The surface covered by this binder was a mostly helical patch on HPr, the phosphocarrier protein of the phosphotransferase system, from Brachyspira. A histidine, an alanine and an arginine lay on one side of the patch. On the other were two isoleucines and a methionine, with lysines in the neighbouring loop.

The target sequence: MESFKYIINNTNNIHARPLSELAKIAKDSECDVTIIKDNTSKDIKKIIGIMQLGLKVGDEVIINIKGENKLKENEAKKNILNFFKTNF

The starting design, a helical minibinder of 90 residues: SEEEAEDELAIDLMADDLVEMAQEGVDQAAFKEALKPVLREAKAKGAAIDEFDEIFNAFTRAAGLGGLKRARRIVRKAIELMLKDARRNQ

The two are predicted to dock like this:
């Protein structure tokens, strides 16, 4: 399992279109990816659930990535972290 | 267009989420809360809440008859209309 923490810098892209791109990245990774805020865990592919988290600038989230092997987990971590840095 | 293709993906994923919530047994209040972020994005007025009650009732009736395909089609169309109205009104 791979994991990273992220502090939200920008909430302008927390809406349907960018979140659907994130969901596609997670789906294509073949990993189970969850986002955790304040002990609430959501599947990152369920974009309505992410919207319901009410993420704000300064919020810390934890992204957990569980896949078949470390190669897939590391690729997923790289791609998802890059998406967060670009959009959040 | 590329912009329309991106909207279609978002619409499909949200419809899938709502169908899954119905299979998990969400009630009307939970369904309405799930749609609030979509409403916020679409900048819909309070009058749309009554329309969502009708959409929820049509959705649950179709799902109760085992017609999950029809139920998905109902909510997908509703989401599509909301997102298209929001984009057009920018």

All structures here were computed, so every effect on binding is a prediction rather than a measurement.

At the outset, the binder's first helix made most of the contacts. Its Glu3 and Asp7 formed salt bridges with target Arg17, while its Ala10, Leu13, Met14 and Leu18 together covered target Ala16, Ile47 and Ile48. The second helix contributed Pro37 and Glu41. Each mutant was made from the best design so far, called the template.

The first mutant combined p.Glu3Lys, p.Met14Arg and p.Glu33Val, and its predicted affinity was lower. In the template, binder Glu3 paired with target Arg17, Met14 lay against target Ala16, Ile47 and Ile48, and Glu33 grazed target Gln52. The mutant could not be placed reliably. Charge repulsion and a charged group on a nonpolar patch were both plausible causes, but no single change could be blamed. The starting design remained the template.

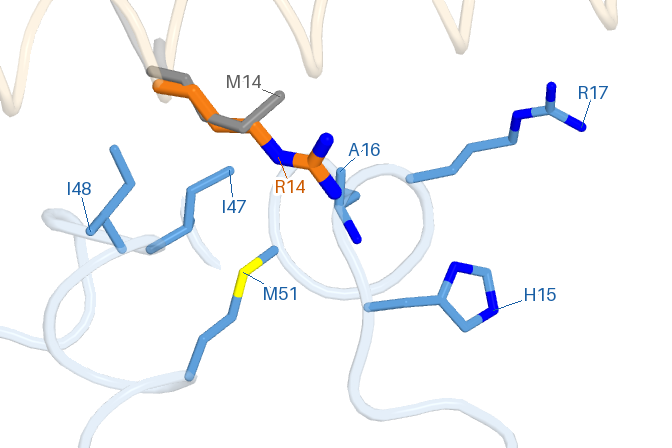
The p.Met14Arg change overlaid on the template's pose, with the old side chain in gray, the new one in orange and target residues, including Ala16, Ile47 and Ile48, in blue. These views use one predicted model apiece and draw its polar contacts as dashes; some don't hold up in repeat predictions, and the text doesn't count them.

In the first helix, p.Asp17Glu was expected to enhance affinity. The aspartate had rested against target Lys46 and Ile48 and hydrogen-bonded to the backbone of Ile47 and Ile48. Glutamate kept all of this and also bonded to the backbone of target Gly49. Backbone NH groups at the start of a helix are natural partners for a carboxylate, and the extra methylene probably improved the reach. This mutant became the template.

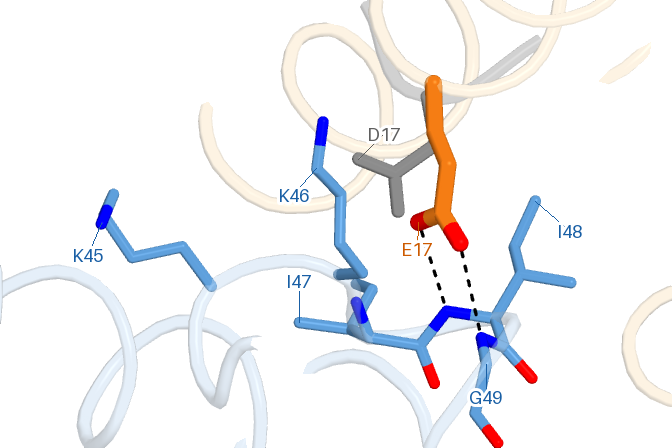
The p.Asp17Glu change beside target Lys46, Ile47, Ile48 and Gly49.

Earlier in that helix, p.Glu6Gln was predicted to be neutral and was not kept. Glutamine gave up a salt bridge to target Arg17, but it also removed a negative charge near target Glu21 and gained a hydrogen bond to target Ser20. These effects may have cancelled.

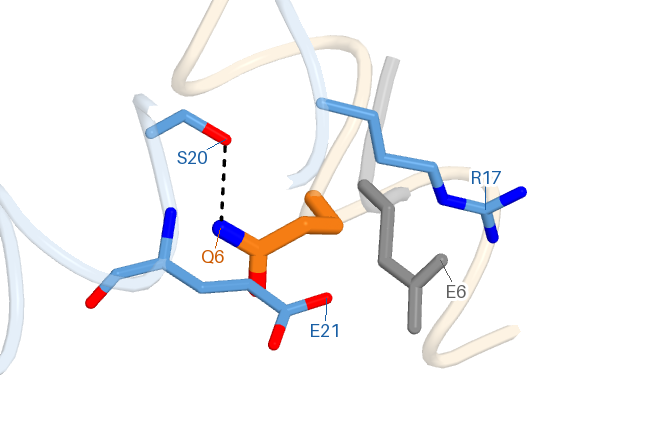
The p.Glu6Gln change with target Arg17, Ser20 and Glu21.

With p.Glu17His, predicted affinity decreased, so the glutamate stayed. Histidine still touched target Lys46 and Ile48, but the hydrogen bonds to the target backbone there disappeared, as did one between binder Glu33 and target Gln52. Merely occupying the site apparently could not replace the carboxylate.

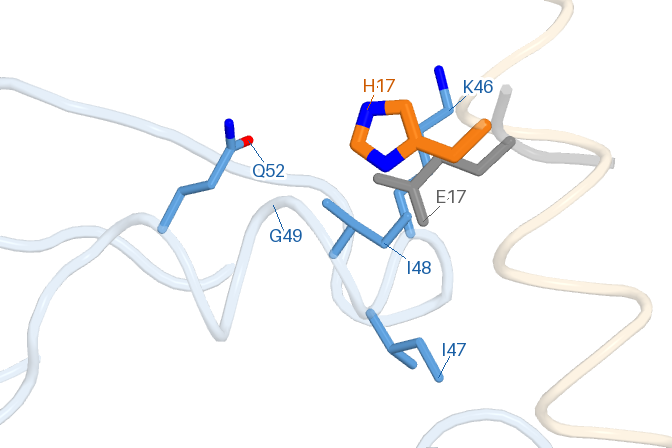
The p.Glu17His change with target Lys46, Ile48, Gly49 and Gln52.

In the second helix, p.Glu41Arg scored about level with the template, which was retained. The glutamate had touched target His15 and hydrogen-bonded to the backbone of target Ala16. Arginine found no lasting partner, and binder Val38 lost contact with target Ile48, suggesting that these interactions had been worth little overall.

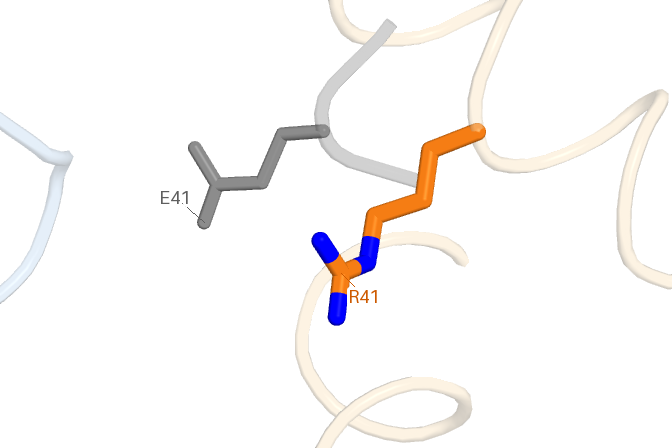
The p.Glu41Arg change, with the old binder overlaid on the new pose and no target residue near enough to draw.

Together, p.Leu9Gln, p.Met14Val and p.Glu41Gln were predicted to be strongly deleterious and were discarded. Binder Leu9 had leaned on target Ser20 and Lys24, Met14 on the central nonpolar patch, and Glu41 on target His15. No dependable binding arrangement emerged. Since position 41 had just tolerated arginine, lost hydrophobic packing at 9 or 14 seemed the likelier cause, though neither was tested alone.

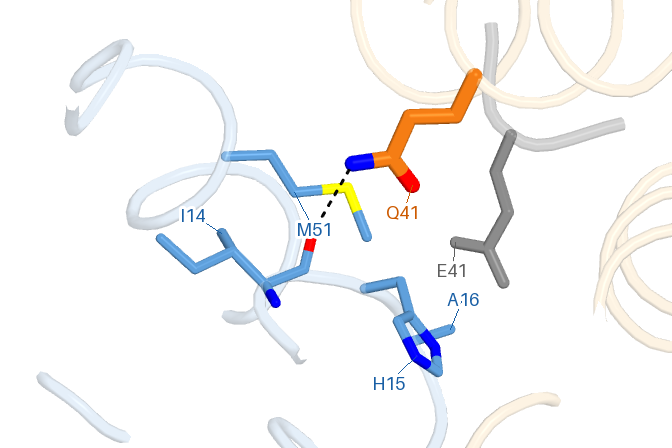
The p.Glu41Gln change with target His15, Ala16 and Met51.

The combination of p.Asp7Phe, p.Ala10Ser and p.Glu41Leu scored below the template and was dropped. Phenylalanine lay against target Arg17 but could not supply the aspartate's salt bridge. Serine kept the alanine's contact with target Ala16, bringing a hydroxyl to a nonpolar neighbour, and leucine lost the glutamate's hold on target His15 and Ala16. Any of these could have contributed.

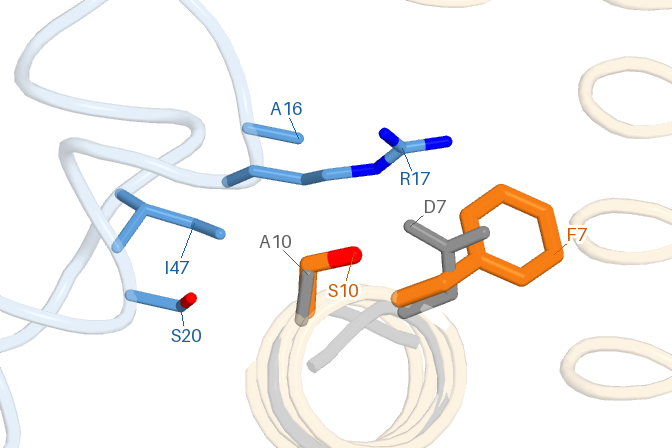
The p.Ala10Ser and p.Asp7Phe changes with target Ala16, Arg17, Ser20 and Ile47.

Near the binder's N terminus, p.Glu3Tyr left predicted affinity about the same and was not adopted. Tyrosine only brushed target Arg17, where glutamate had formed a salt bridge, and binder Val38 came away from target Ile48. Binder Glu6 and Asp7 may have been company enough for the arginine.

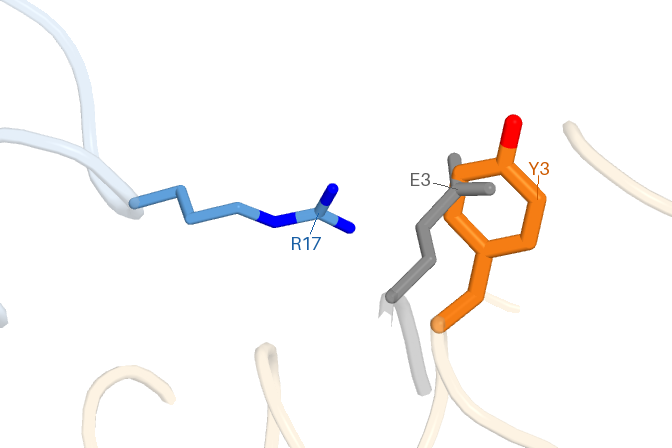
The p.Glu3Tyr change beside target Arg17.

The change p.Glu41Ser was predicted to be neutral, and the template stood. Serine did not maintain the contacts with target His15 and Ala16. Binder Glu6 also stopped packing against target Arg17, as did binder Val38 against target Ile48. As with arginine, the glutamate at 41 appeared dispensable.

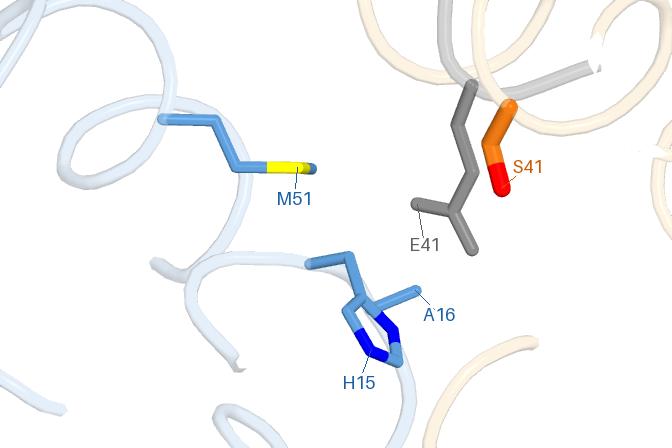
The p.Glu41Ser change with target His15, Ala16 and Met51.

For p.Glu17Ile, predicted affinity was far lower, and the change was rejected. The model gave no trustworthy placement for this binder. An isoleucine side chain cannot hydrogen-bond to the backbone of target Ile47, Ile48 and Gly49, so the change probably removed an anchor.

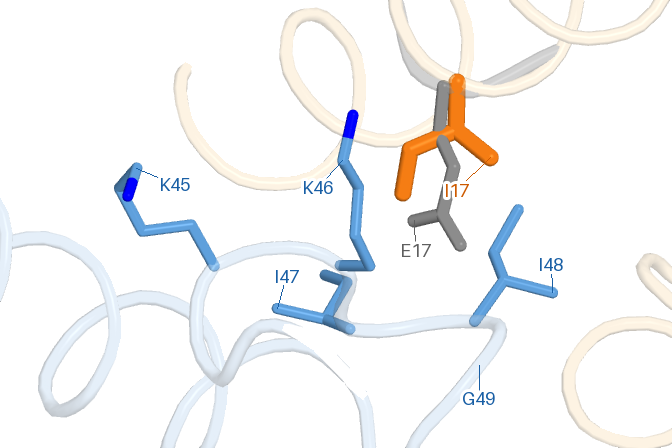
The p.Glu17Ile change overlaid on the template's pose, beside target Lys46, Ile47, Ile48 and Gly49.

In the second helix, p.Ala34Gly scored on a par with the template and was set aside. Both residues only skimmed target Ile48 and Gln52, so the methyl group seemed to add little. Binder Val38 again lost contact with target Ile48 at no evident cost.

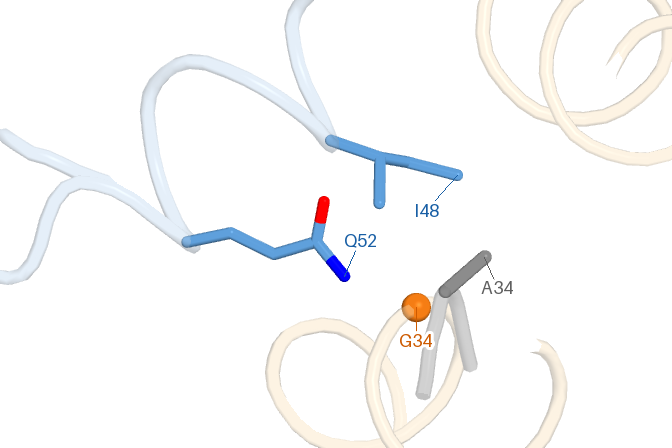
The p.Ala34Gly change with target Ile48 and Gln52.

Predicted affinity was essentially unchanged by p.Leu18Ile, so the leucine stayed. Either isomer rested against target Ile48, although binder Val38 no longer did in the mutant. A hydrophobic side chain of similar size apparently served equally well.

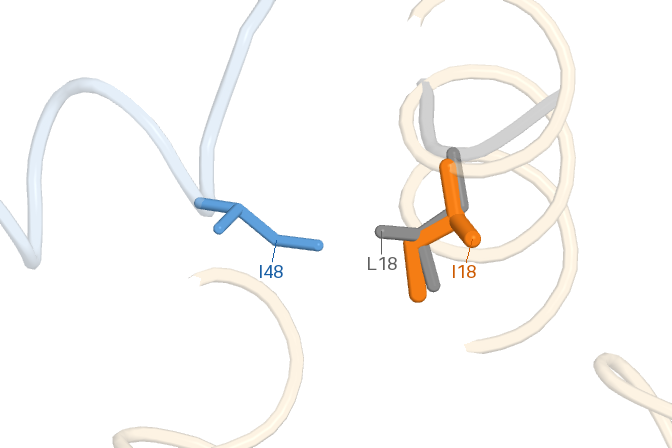
The p.Leu18Ile change beside target Ile48.

The change p.Glu17Trp was expected to reduce affinity sharply and was not kept. No reliable complex was obtained. A bulky indole was presumably a poor substitute for the carboxylate that had met the target backbone from Ile47 to Gly49.

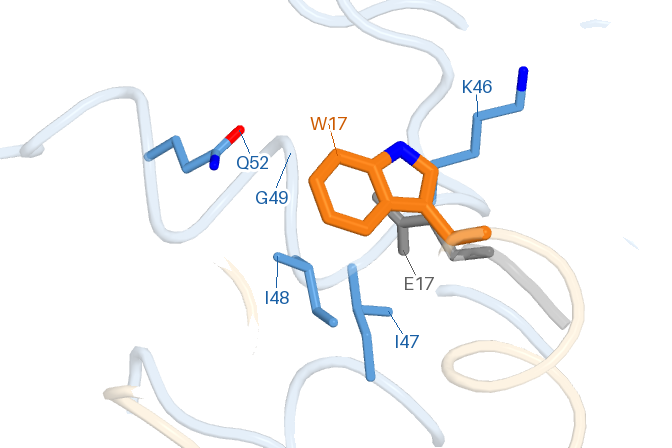
The p.Glu17Trp change with target Lys46, Ile47, Ile48, Gly49 and Gln52.

One position along, p.Leu18Pro scored far below the template and was discarded. Leucine had touched target Ile48, whereas this mutant had no well-defined position on the target. Proline lacks the backbone NH that a helix needs, so it may have distorted the first helix right beside binder Glu17.

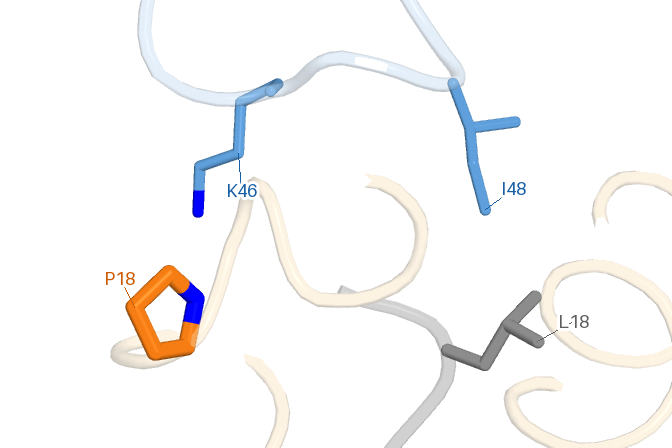
The p.Leu18Pro change overlaid on the template's pose, with target Lys46 and Ile48.

Together, p.Phe31Leu, p.Glu33Lys and p.Leu83Tyr were predicted to be beneficial. Binder position 31 had no persistent target contact before or after. Lys33 only grazed target Gln52, losing the glutamate's backbone hydrogen bond, while Tyr83 in the fourth helix just reached target Ala16. Binder Lys45 also came near the similarly charged target Arg17. These contacts did not explain the gain, and no one change could be credited. All three entered the template.

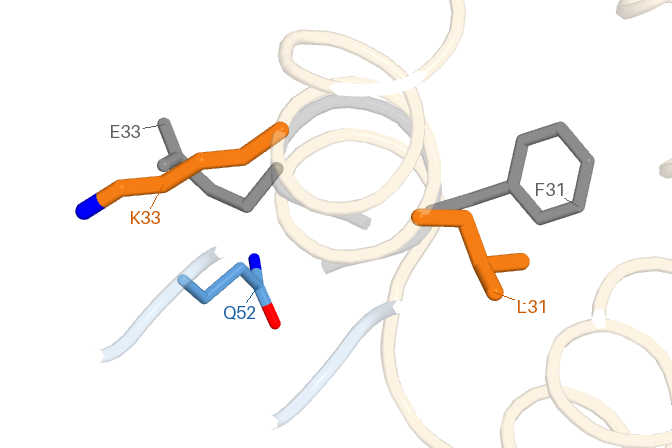
The p.Glu33Lys and p.Phe31Leu changes with target Gln52.

With p.Glu6Asp, p.Asp7Glu and p.Glu17Lys, predicted affinity decreased steeply, and the template was retained. The mutant could not be positioned with confidence. The first two changes resized the acids paired with target Arg17, while the third reversed the charge facing the backbone of target Ile47 to Gly49. Earlier results made the lysine the main suspect, though it was not isolated.

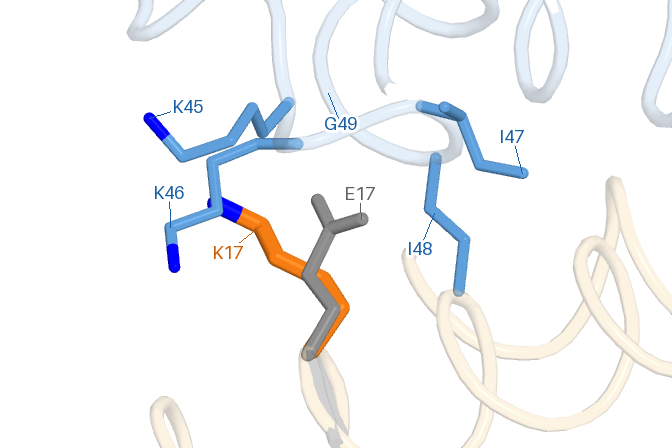
The p.Glu17Lys change overlaid on the template's pose, beside target Lys46, Ile47, Ile48 and Gly49.

The second-helix change p.Ala42Gly was predicted to be neutral and was not carried forward. Neither residue engaged the target consistently. Elsewhere, binder Tyr83 settled against target Ala16 while binder Val38 left target Ile48.

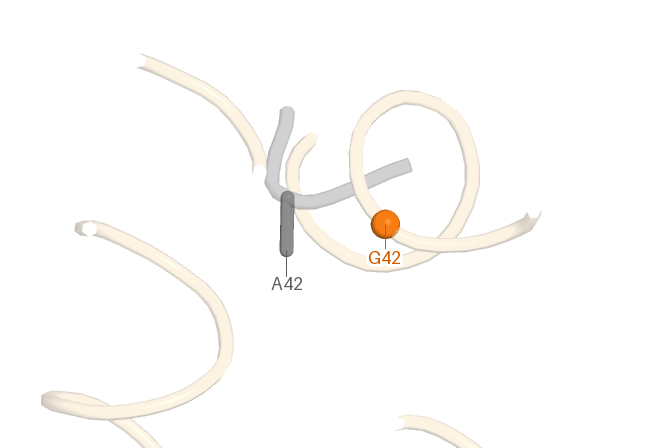
The p.Ala42Gly change, with no target residue near enough to draw.

In the same helix, p.Pro37Val was expected to enhance affinity greatly. Proline had packed against target Met51 alone, whereas valine reached Ile48 and Gln52 as well. Its branched, nonpolar side chain probably fitted this surface more fully, and removing a proline may also have steadied the helix. This mutant became the template.

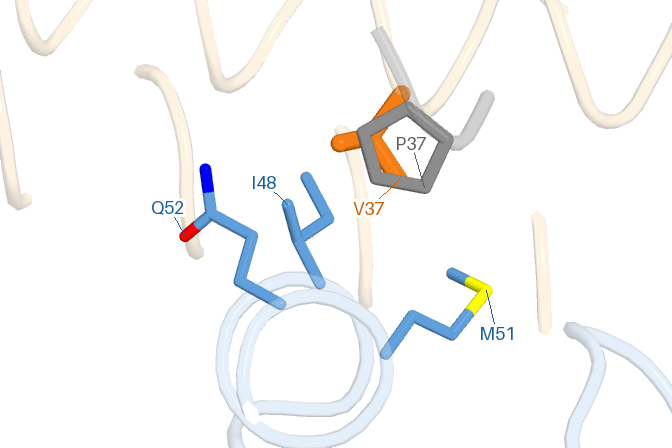
The p.Pro37Val change with target Ile48, Met51 and Gln52.

With p.Glu41Asp, predicted affinity increased, and the change was kept. Aspartate no longer packed against target Ala16, but preserved the hydrogen bond to its backbone and the contact with target His15. It also touched target Met51, and binder Tyr83 now rested on target Ala16. Since arginine and serine had been neutral in an earlier template, the shorter acid may have gained from a site that glutamate used to little net effect.

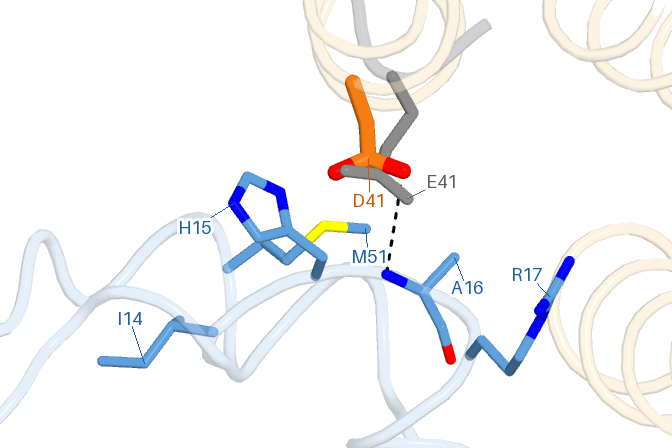
The p.Glu41Asp change with target His15, Ala16, Arg17 and Met51.

That mutant was the best design overall, with a confidently modelled interface and predicted affinity far higher than at the start. It carried p.Asp17Glu, p.Phe31Leu, p.Glu33Lys, p.Pro37Val, p.Glu41Asp and p.Leu83Tyr.

The final sequence: SEEEAEDELAIDLMADELVEMAQEGVDQAALKKALKVVLRDAKAKGAAIDEFDEIFNAFTRAAGLGGLKRARRIVRKAIELMYKDARRNQ

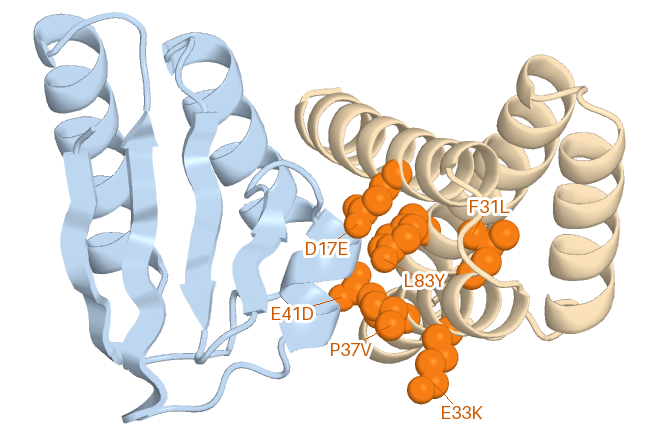
The whole final complex, with the target in pale blue, the binder in pale orange and side chains that differ from the start as orange spheres.

For this target, the predictions favored a glutamate at binder position 17, reaching the backbone of target Ile47, Ile48 and Gly49. They also favored valine at binder position 37, against target Ile48, Met51 and Gln52, and a short acid at 41, beside target His15 and Ala16. Binder Leu9, Ala10, Leu13, Met14 and Leu18 supplied a nonpolar face, flanked by Glu6 and Asp7 pairing with target Arg17 and by Glu20 pairing with target Lys46. Most of these supporting residues were never changed alone, so their individual worth remained uncertain.

Binder positions 3, 6, 34 and 42 tolerated the single changes tried, and 18 accepted isoleucine. The predictions argued against nonacidic residues at 17 and proline at 18. More tentatively, since the evidence came from combined changes, they also argued against making the nonpolar face more polar, shortening binder Met14 or removing the acid at position 7.